# A helical minibinder against ribosome hibernation promoting factor

The starting design was a 93-residue minibinder that laid two helices against a helical face of ribosome hibernation promoting factor from Candidatus Regiella insecticola. All structures and binding effects described here were computed, not measured.

Target: MQLNVTGHHHLEITDPLRDFIEKKLSRLERYFDHINQVRVELRVEKTEHIAEATVDVNGGKLHATSEHPKQVHQDMYAAIDCLVDKLACQLKKHKDKLKKR

Starting design: GLQEAEDEVFARMLELRKRLRKIFYAEFAKFHERIQEFADRHGWSEEEKRRLDTILFKGLVPGSQVIDDFVDGLEDRLLAFVRELAEEEEELQ

Computed backbone of the complex, before any changes:
């Protein structure tokens, strides 16, 4: 799995944050065997921390965001956890569709 | 069937993970605030408070990973169980 992490508007991606992102995203392989690439974009708007990702897998691309009208994340670690949960759901759903053949 | 049981395990573990993380982040925030108030009452400098923050937030990452490890392990054990039950039912036919 190749990982690219980009911060928007000069947001610094520290080594601890990058390590956290890598470890959390590695969990996605529990739900799908061949994840080719993950691109993560991070931004802060006012006090809201937002993480977005595009995931390249066999047979498609998946996209998710931590942004939600009723769930405002006050720190980037919480936003990353939310993003990973949404990706896990999408990957499981994608794998389940492939198994119905 | 087995697929429905596996789907239920996934959904329950996702819900448990979200609840545990919500509690963890909320309690960490409360603890952080109490420690800052203590530091202020004892006249700690801004530099000392920044060092304290660094120590506290270094614990945040491992704490989140412990939650994931616990829930992932529980998920694995539950999936193994429902798969064993499905195999036993097939053998009774």
């Amino acid at each position: 799995m190749q990982l690219n992490v980009t911060g928007h508007h000069h947001l610094e991606i520290t080594d601890p944050l990058r390590d956290f992102i890598e470890k959390k995203l590695s969990r996605l392989e529990r739900y799908f065997d061949h994840i080719n690439q993950v691109r993560v974009e991070l931004r802060v708007e006012k006090t809201e921390h937002i993480a977005e990702a595009t995931v390249d897998v066999n047979g498609g691309k998946l996209h998710a965001t931590s942004e939600h009208p009723k769930q405002v994340h006050q720190d980037m670690y919480a936003a990353i956890d939310c993003l990973v949960d949404k990706l896990a759901c999408q990957l499981k759903k994608h794998k389940d569709k492939l198994k119905k053949r | 069937g087995l697929q429905e049981a596996e789907d239920e395990v996934f959904a329950r573990m996702l819900e448990l993970r979200k609840r545990l993380r919500k509690i963890f982040y909320a309690e960490f925030a409360k603890f952080h605030e109490r420690i800052q108030e203590f530091a202020d009452r004892h006249g700690w400098s801004e530099e000392e408070k920044r060092r304290l923050d660094t120590i506290l937030f270094k614990g945040l990452v491992p704490g989140s990973q412990v939650i994931d490890d616990f829930v992932d392990g529980l998920e694995d054990r539950l999936l193994a169980f429902v798969r064993e039950l499905a195999e036993e039912e097939e053998e009774l036919q």

On the binder's first helix, F10 rested against target Y31, C89 and K92, while R21 formed salt bridges with target D81 and D85, and Y25 hydrogen-bonded to target D81. On the second helix, L60 and V61 met the aromatic patch of target F20 and Y77. Further along, the binder's acidic D68, D72, E75 and D76 faced target K24, R27 and R30.

Each mutant was built on, and compared with, the best design so far, called the template.

## Y25W + E75N

Following Y25W + E75N, the complex showed impaired predicted binding. On the binder, W25 kept the hydrogen bond to target D81 and reached target Y77, although L60 lost its contact with that ring. Binder N75 still hydrogen-bonded to target Y31 but, being neutral, gave up the salt bridge to target R30. Either the added bulk or the lost charge could have been responsible.

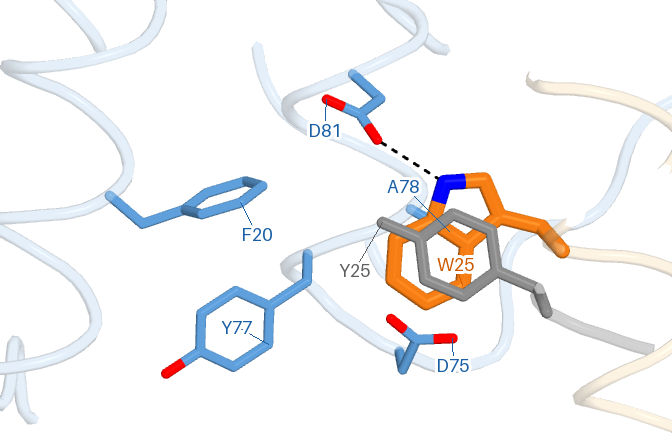
Y25W with target F20, D75, Y77, A78 and D81; in close-ups the old side chain is gray, the new one orange and target residues blue. Each close-up shows one of several predicted models, with close polar atoms joined by dashes; the text goes by what most predictions agree on, which may be fewer bonds.

## D7Q + E75Y

Applied to this binder, D7Q + E75Y was predicted to be highly detrimental. Binder Q7 only grazed target K92, where the aspartate had formed a salt bridge. Binder Y75 lay against target Y31 without the glutamate's hydrogen bond to it or salt bridge to target R30. Losing these charge pairs probably outweighed any relief from removing a negative charge near target D96.

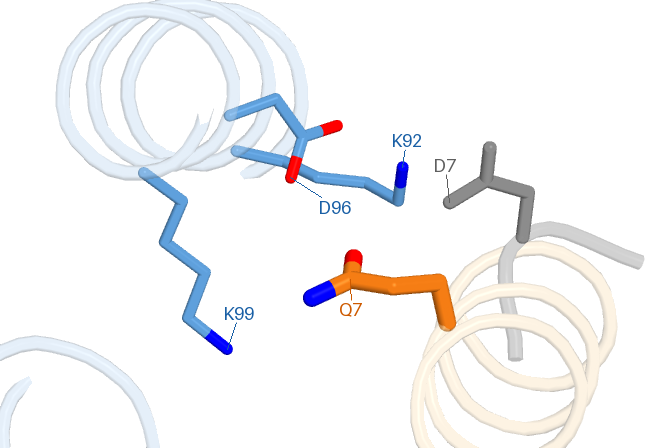
D7Q with target K92, D96 and K99.

## L14Y + D72Y

Carrying L14Y + D72Y, the binder was expected to bind worse than the template. Binder Y14 leaned on target D85 as the leucine had. Binder Y72 covered target R27, R30 and Y31 but lost the aspartate's salt bridges to both arginines. New salt bridges formed elsewhere, yet a ring seems a poor substitute for a carboxylate here, though its effect was not separated from that of L14Y.

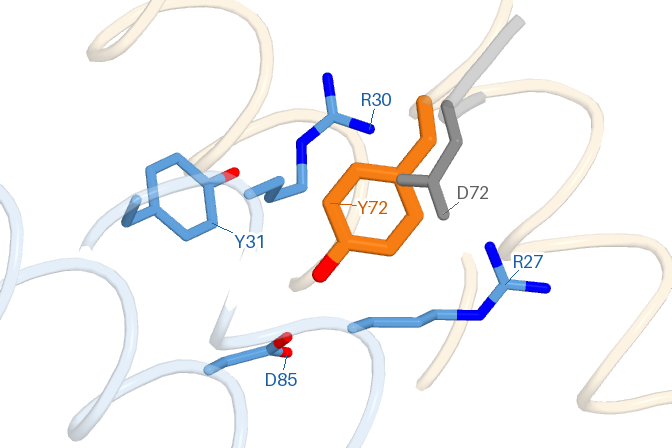
D72Y with target R27, R30, Y31 and D85.

## H32Y

After H32Y, the computed affinity was lower. Neither histidine nor tyrosine at this position on the binder's first helix made steady contact with the target, so the contacts did not explain the drop.

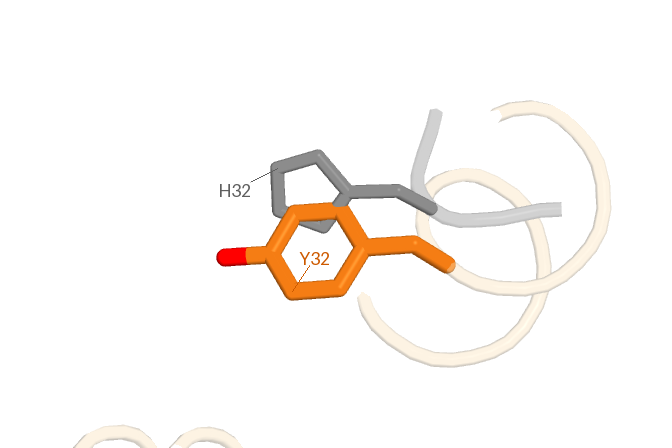
H32Y, with no target residue close enough to draw.

## Y25Q + D76V

Mutant Y25Q + D76V had greatly diminished binding in the model. Binder Q25 made no lasting contact, whereas the tyrosine had touched target A78 and hydrogen-bonded to target D81. Binder V76 still touched target R30 but could not pair with its charge. The loss of a ring and of a salt bridge may both have mattered.

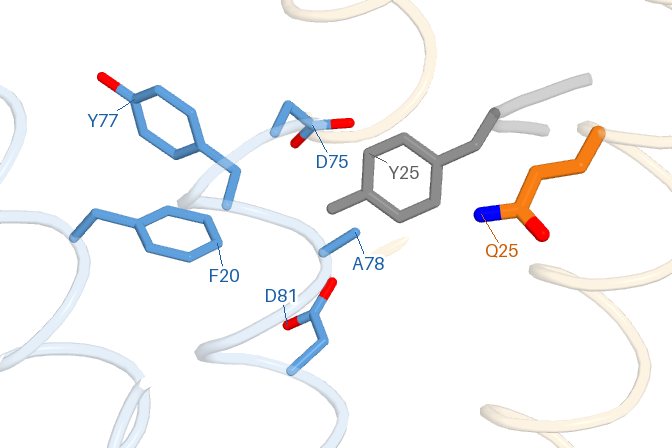
Y25Q with target F20, D75, Y77, A78 and D81.

## R17K + T54N

Against the target, R17K + T54N made for a better predicted binder. Binder R17 had sat near target R27, positive against positive, while K17 avoided that encounter and only brushed target Y31. Binder N54 just reached target P16.

Target R27 also gained a salt bridge from binder D69 and a backbone hydrogen bond with binder D68. Easing the repulsion may have helped it settle against the acidic helix, but neither swap was tested alone. Both were carried into the new template.

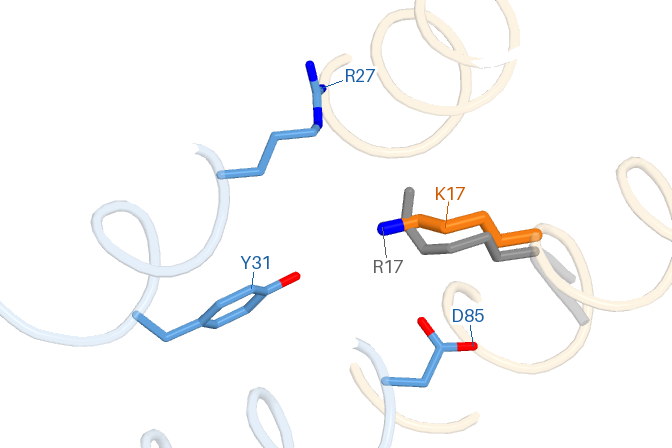
R17K with target R27, Y31 and D85.

## H32Y + L85I

Following H32Y + L85I, predicted binding was essentially unchanged. Neither binder position held a steady contact with the target before or after, and a new contact between binder K58 and target P16 brought no evident benefit. The contacts did not show why this pair was tolerated when H32Y alone had hurt the earlier template. Neither swap was kept.

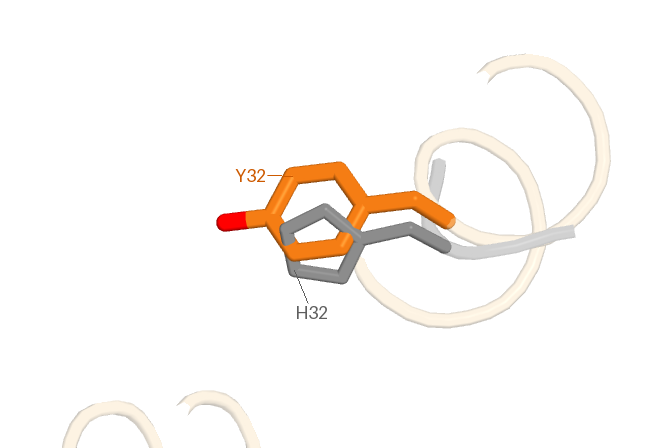
H32Y, with no target residue within drawing range.

## I55A

Applied to the template, I55A was predicted to be about neutral. This position on the binder's second helix had no lasting target contact with either side chain, which may be why shortening it cost little. Neighboring binder N54 settled against target P16, but the template stayed as it was.

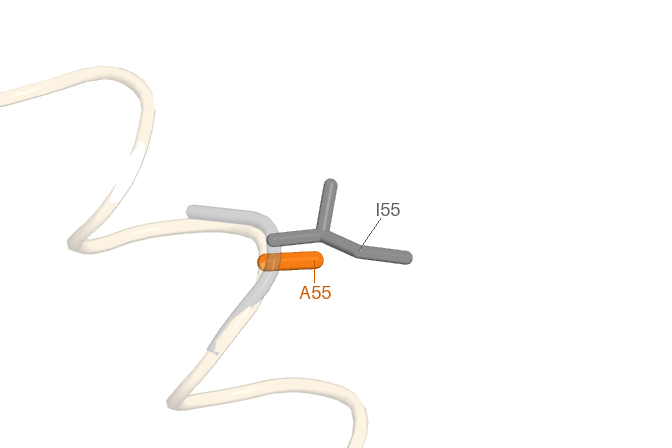
I55A, with no target residue near enough to show.

## Q65T

Carrying Q65T, the binder was modelled to bind worse than the template. Binder Q65 had lain against target K23, whereas T65 scarcely reached target K23 or K24. Threonine is shorter and, being beta-branched, less suited to a helix. The position probably needed glutamine's reach.

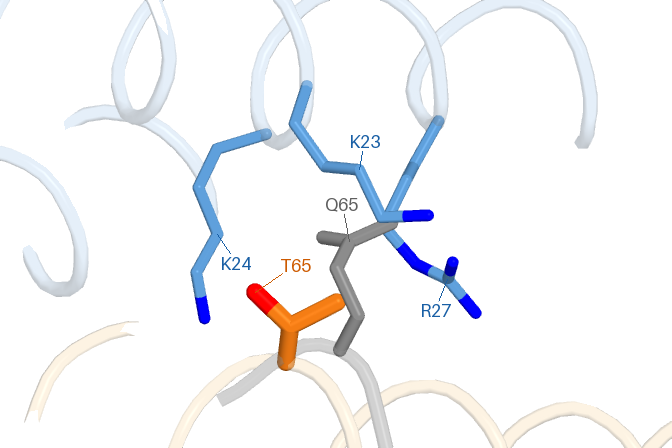
Q65T with target K23, K24 and R27.

## Y25F

After Y25F, the predicted affinity was higher. Binder Y25 had touched target D81 and hydrogen-bonded to it. Without the hydroxyl, F25 lay against target F20 and Y77 instead. A nonpolar ring among the target's aromatics was apparently worth more than that hydrogen bond. Made alone, this swap could be credited with the gain, and it joined the template.

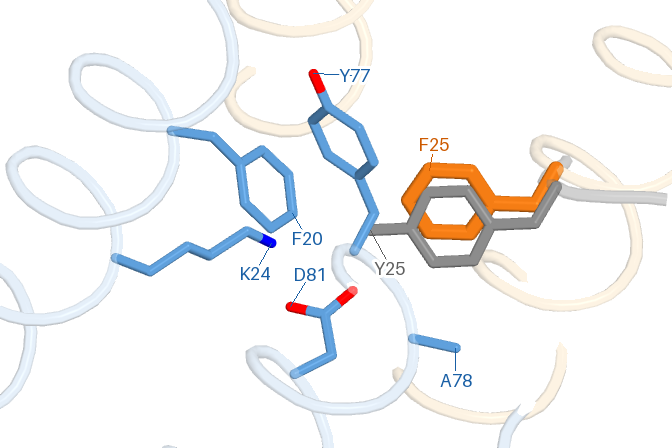
Y25F with target F20, K24, Y77, A78 and D81.

## Q3E + F57H

Mutant Q3E + F57H roughly preserved the computed binding. Binder E3 replaced a hydrogen bond to target D96 with a like-charge approach, perhaps tolerable so near the end of the chain. Binder H57 kept the phenylalanine's contacts with target P16 and Y77, suggesting that another flat ring could fill that space. The pair was not adopted.

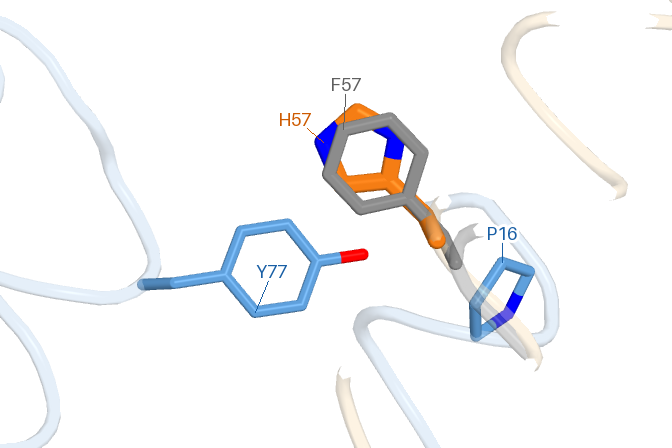
F57H with target P16 and Y77.

## F25N + V61Q

Against the target, F25N + V61Q made for a far worse predicted binder. In the template, binder F25 had met target F20 and Y77, and binder V61 had met target D19 and F20. The mutant could not be placed reliably, so its contacts were unknown. Putting polar amides at both positions plausibly undid the hydrophobic center of the interface.

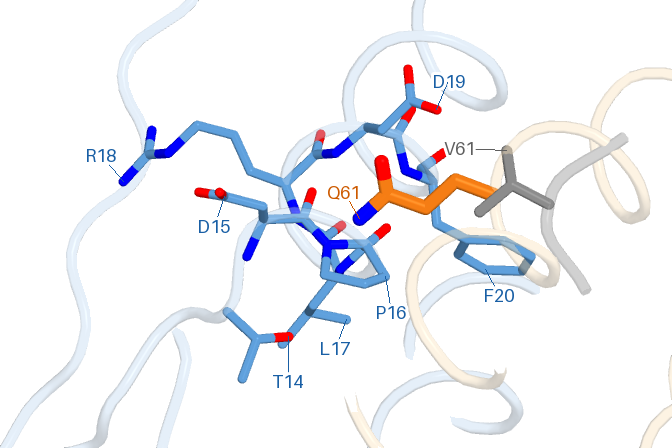
V61Q, laid onto the earlier design's pose, with target T14, D15, P16, L17, R18, D19 and F20.

## V61T

Following V61T, the complex showed weaker predicted binding. Threonine resembles valine in shape but has a hydroxyl in place of one methyl. Binder T61 hydrogen-bonded to target D19 and touched target K23, but left target F20. Hydrogen bonds from binder Q65 and D68 to target R27 also disappeared. As at binder position 25, nonpolar contact with target F20 seemed more valuable than a hydrogen bond to an aspartate.

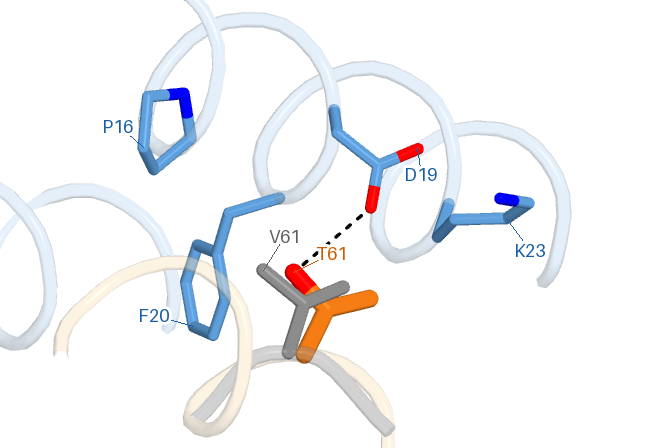
V61T with target P16, D19, F20 and K23.

## K18D + D76R

Applied to this binder, K18D + D76R was predicted to be severely detrimental. Binder K18 had rested on target D85, and D18 put a negative charge beside it. Binder R76 turned a salt bridge with target R30 into a meeting of positive charges. Repulsion on both helices was the likely cause, though the share of each swap was unknown.

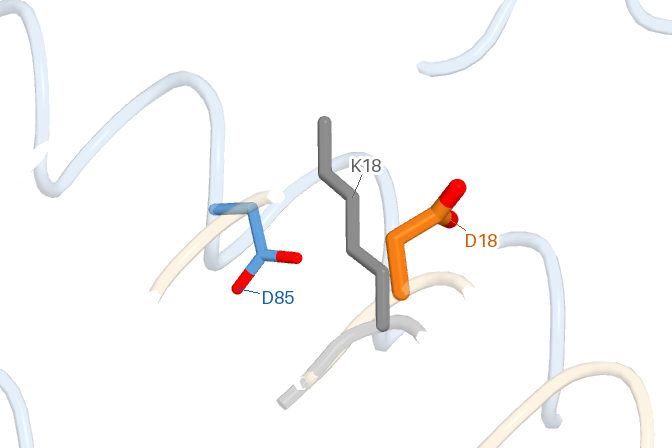
K18D with target D85.

## H32Y on the updated template

Carrying H32Y, the binder was expected to bind far worse than the template. Binder position 32 again had no steady target contact, but binder F25 lost target Y77 and binder Q65 lost its hydrogen bond to target R27. An indirect shift in the pose was possible, although the contacts did not explain why this swap varied so much between backgrounds.

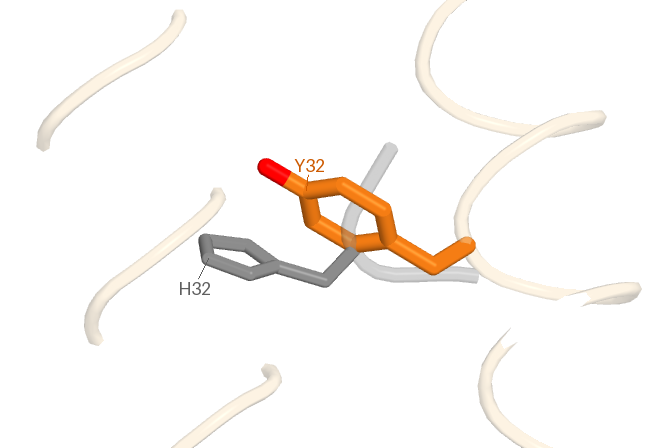
H32Y, with no target residue close enough to appear.

## E33D

After E33D, the modelled affinity was about the same. The swap shortened a side chain on the binder's first helix while keeping its charge, and neither version engaged the target steadily. It was not carried forward.

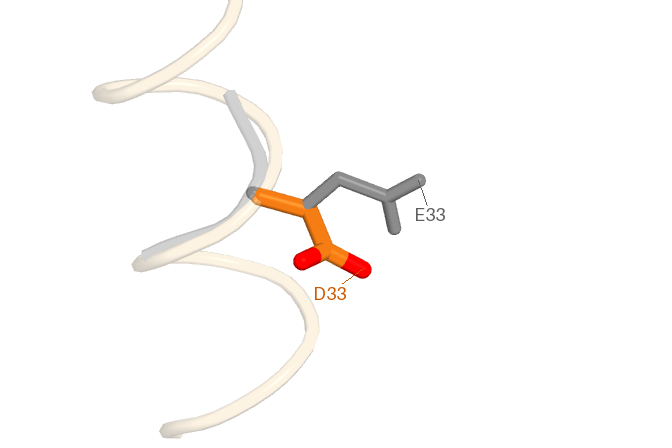
E33D, with no target residue near enough to draw.

## Final design

The best design carried R17K + Y25F + T54N. It was predicted to bind far better than the starting design, with a confidently modelled interface.

Final sequence: GLQEAEDEVFARMLELKKRLRKIFFAEFAKFHERIQEFADRHGWSEEEKRRLDNILFKGLVPGSQVIDDFVDGLEDRLLAFVRELAEEEEELQ

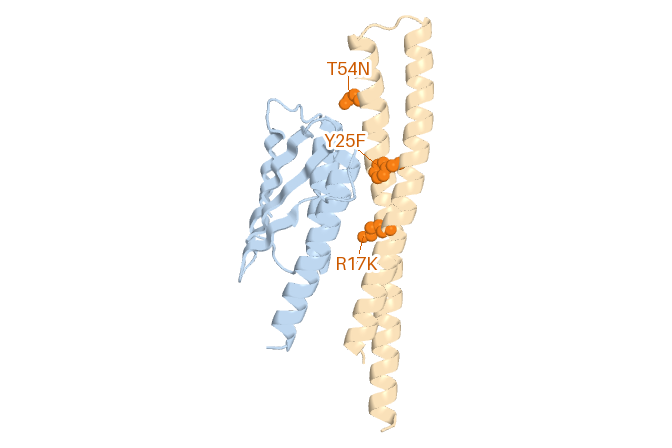
The final complex, with the target pale blue, the binder pale orange and side chains that differ from the start as orange spheres.

## What the target wants from a binder

The predictions favored nonpolar cover over target F20 and Y77, supplied by binder F25, F57, L60 and V61. Phenylalanine beat tyrosine at binder position 25, and valine beat threonine at 61, even though each polar alternative made a hydrogen bond. Binder position 57 appeared to accept histidine as well. Binder F10 provided another nonpolar contact, at target Y31, C89 and K92, but was never varied.

Around these contacts, the predictions favored matching charges. Acidic binder residues 68, 69, 72, 75 and 76 answered target K24, R27 and R30, and binder D7 paired with target K92. Basic binder K18 and R21 faced the acidic patch of target D81 and D85. Every mutant that removed or reversed one of these charges fared worse, though always in a double swap. Binder position 65 did better with the long glutamine than with threonine beside target K23, and binder K17 and N54 were favored as a pair.

The predictions argued against polar groups over the aromatic patch, like charges facing target R27, R30 or D85, and tyrosine on its own at binder position 32, despite its lack of steady target contact.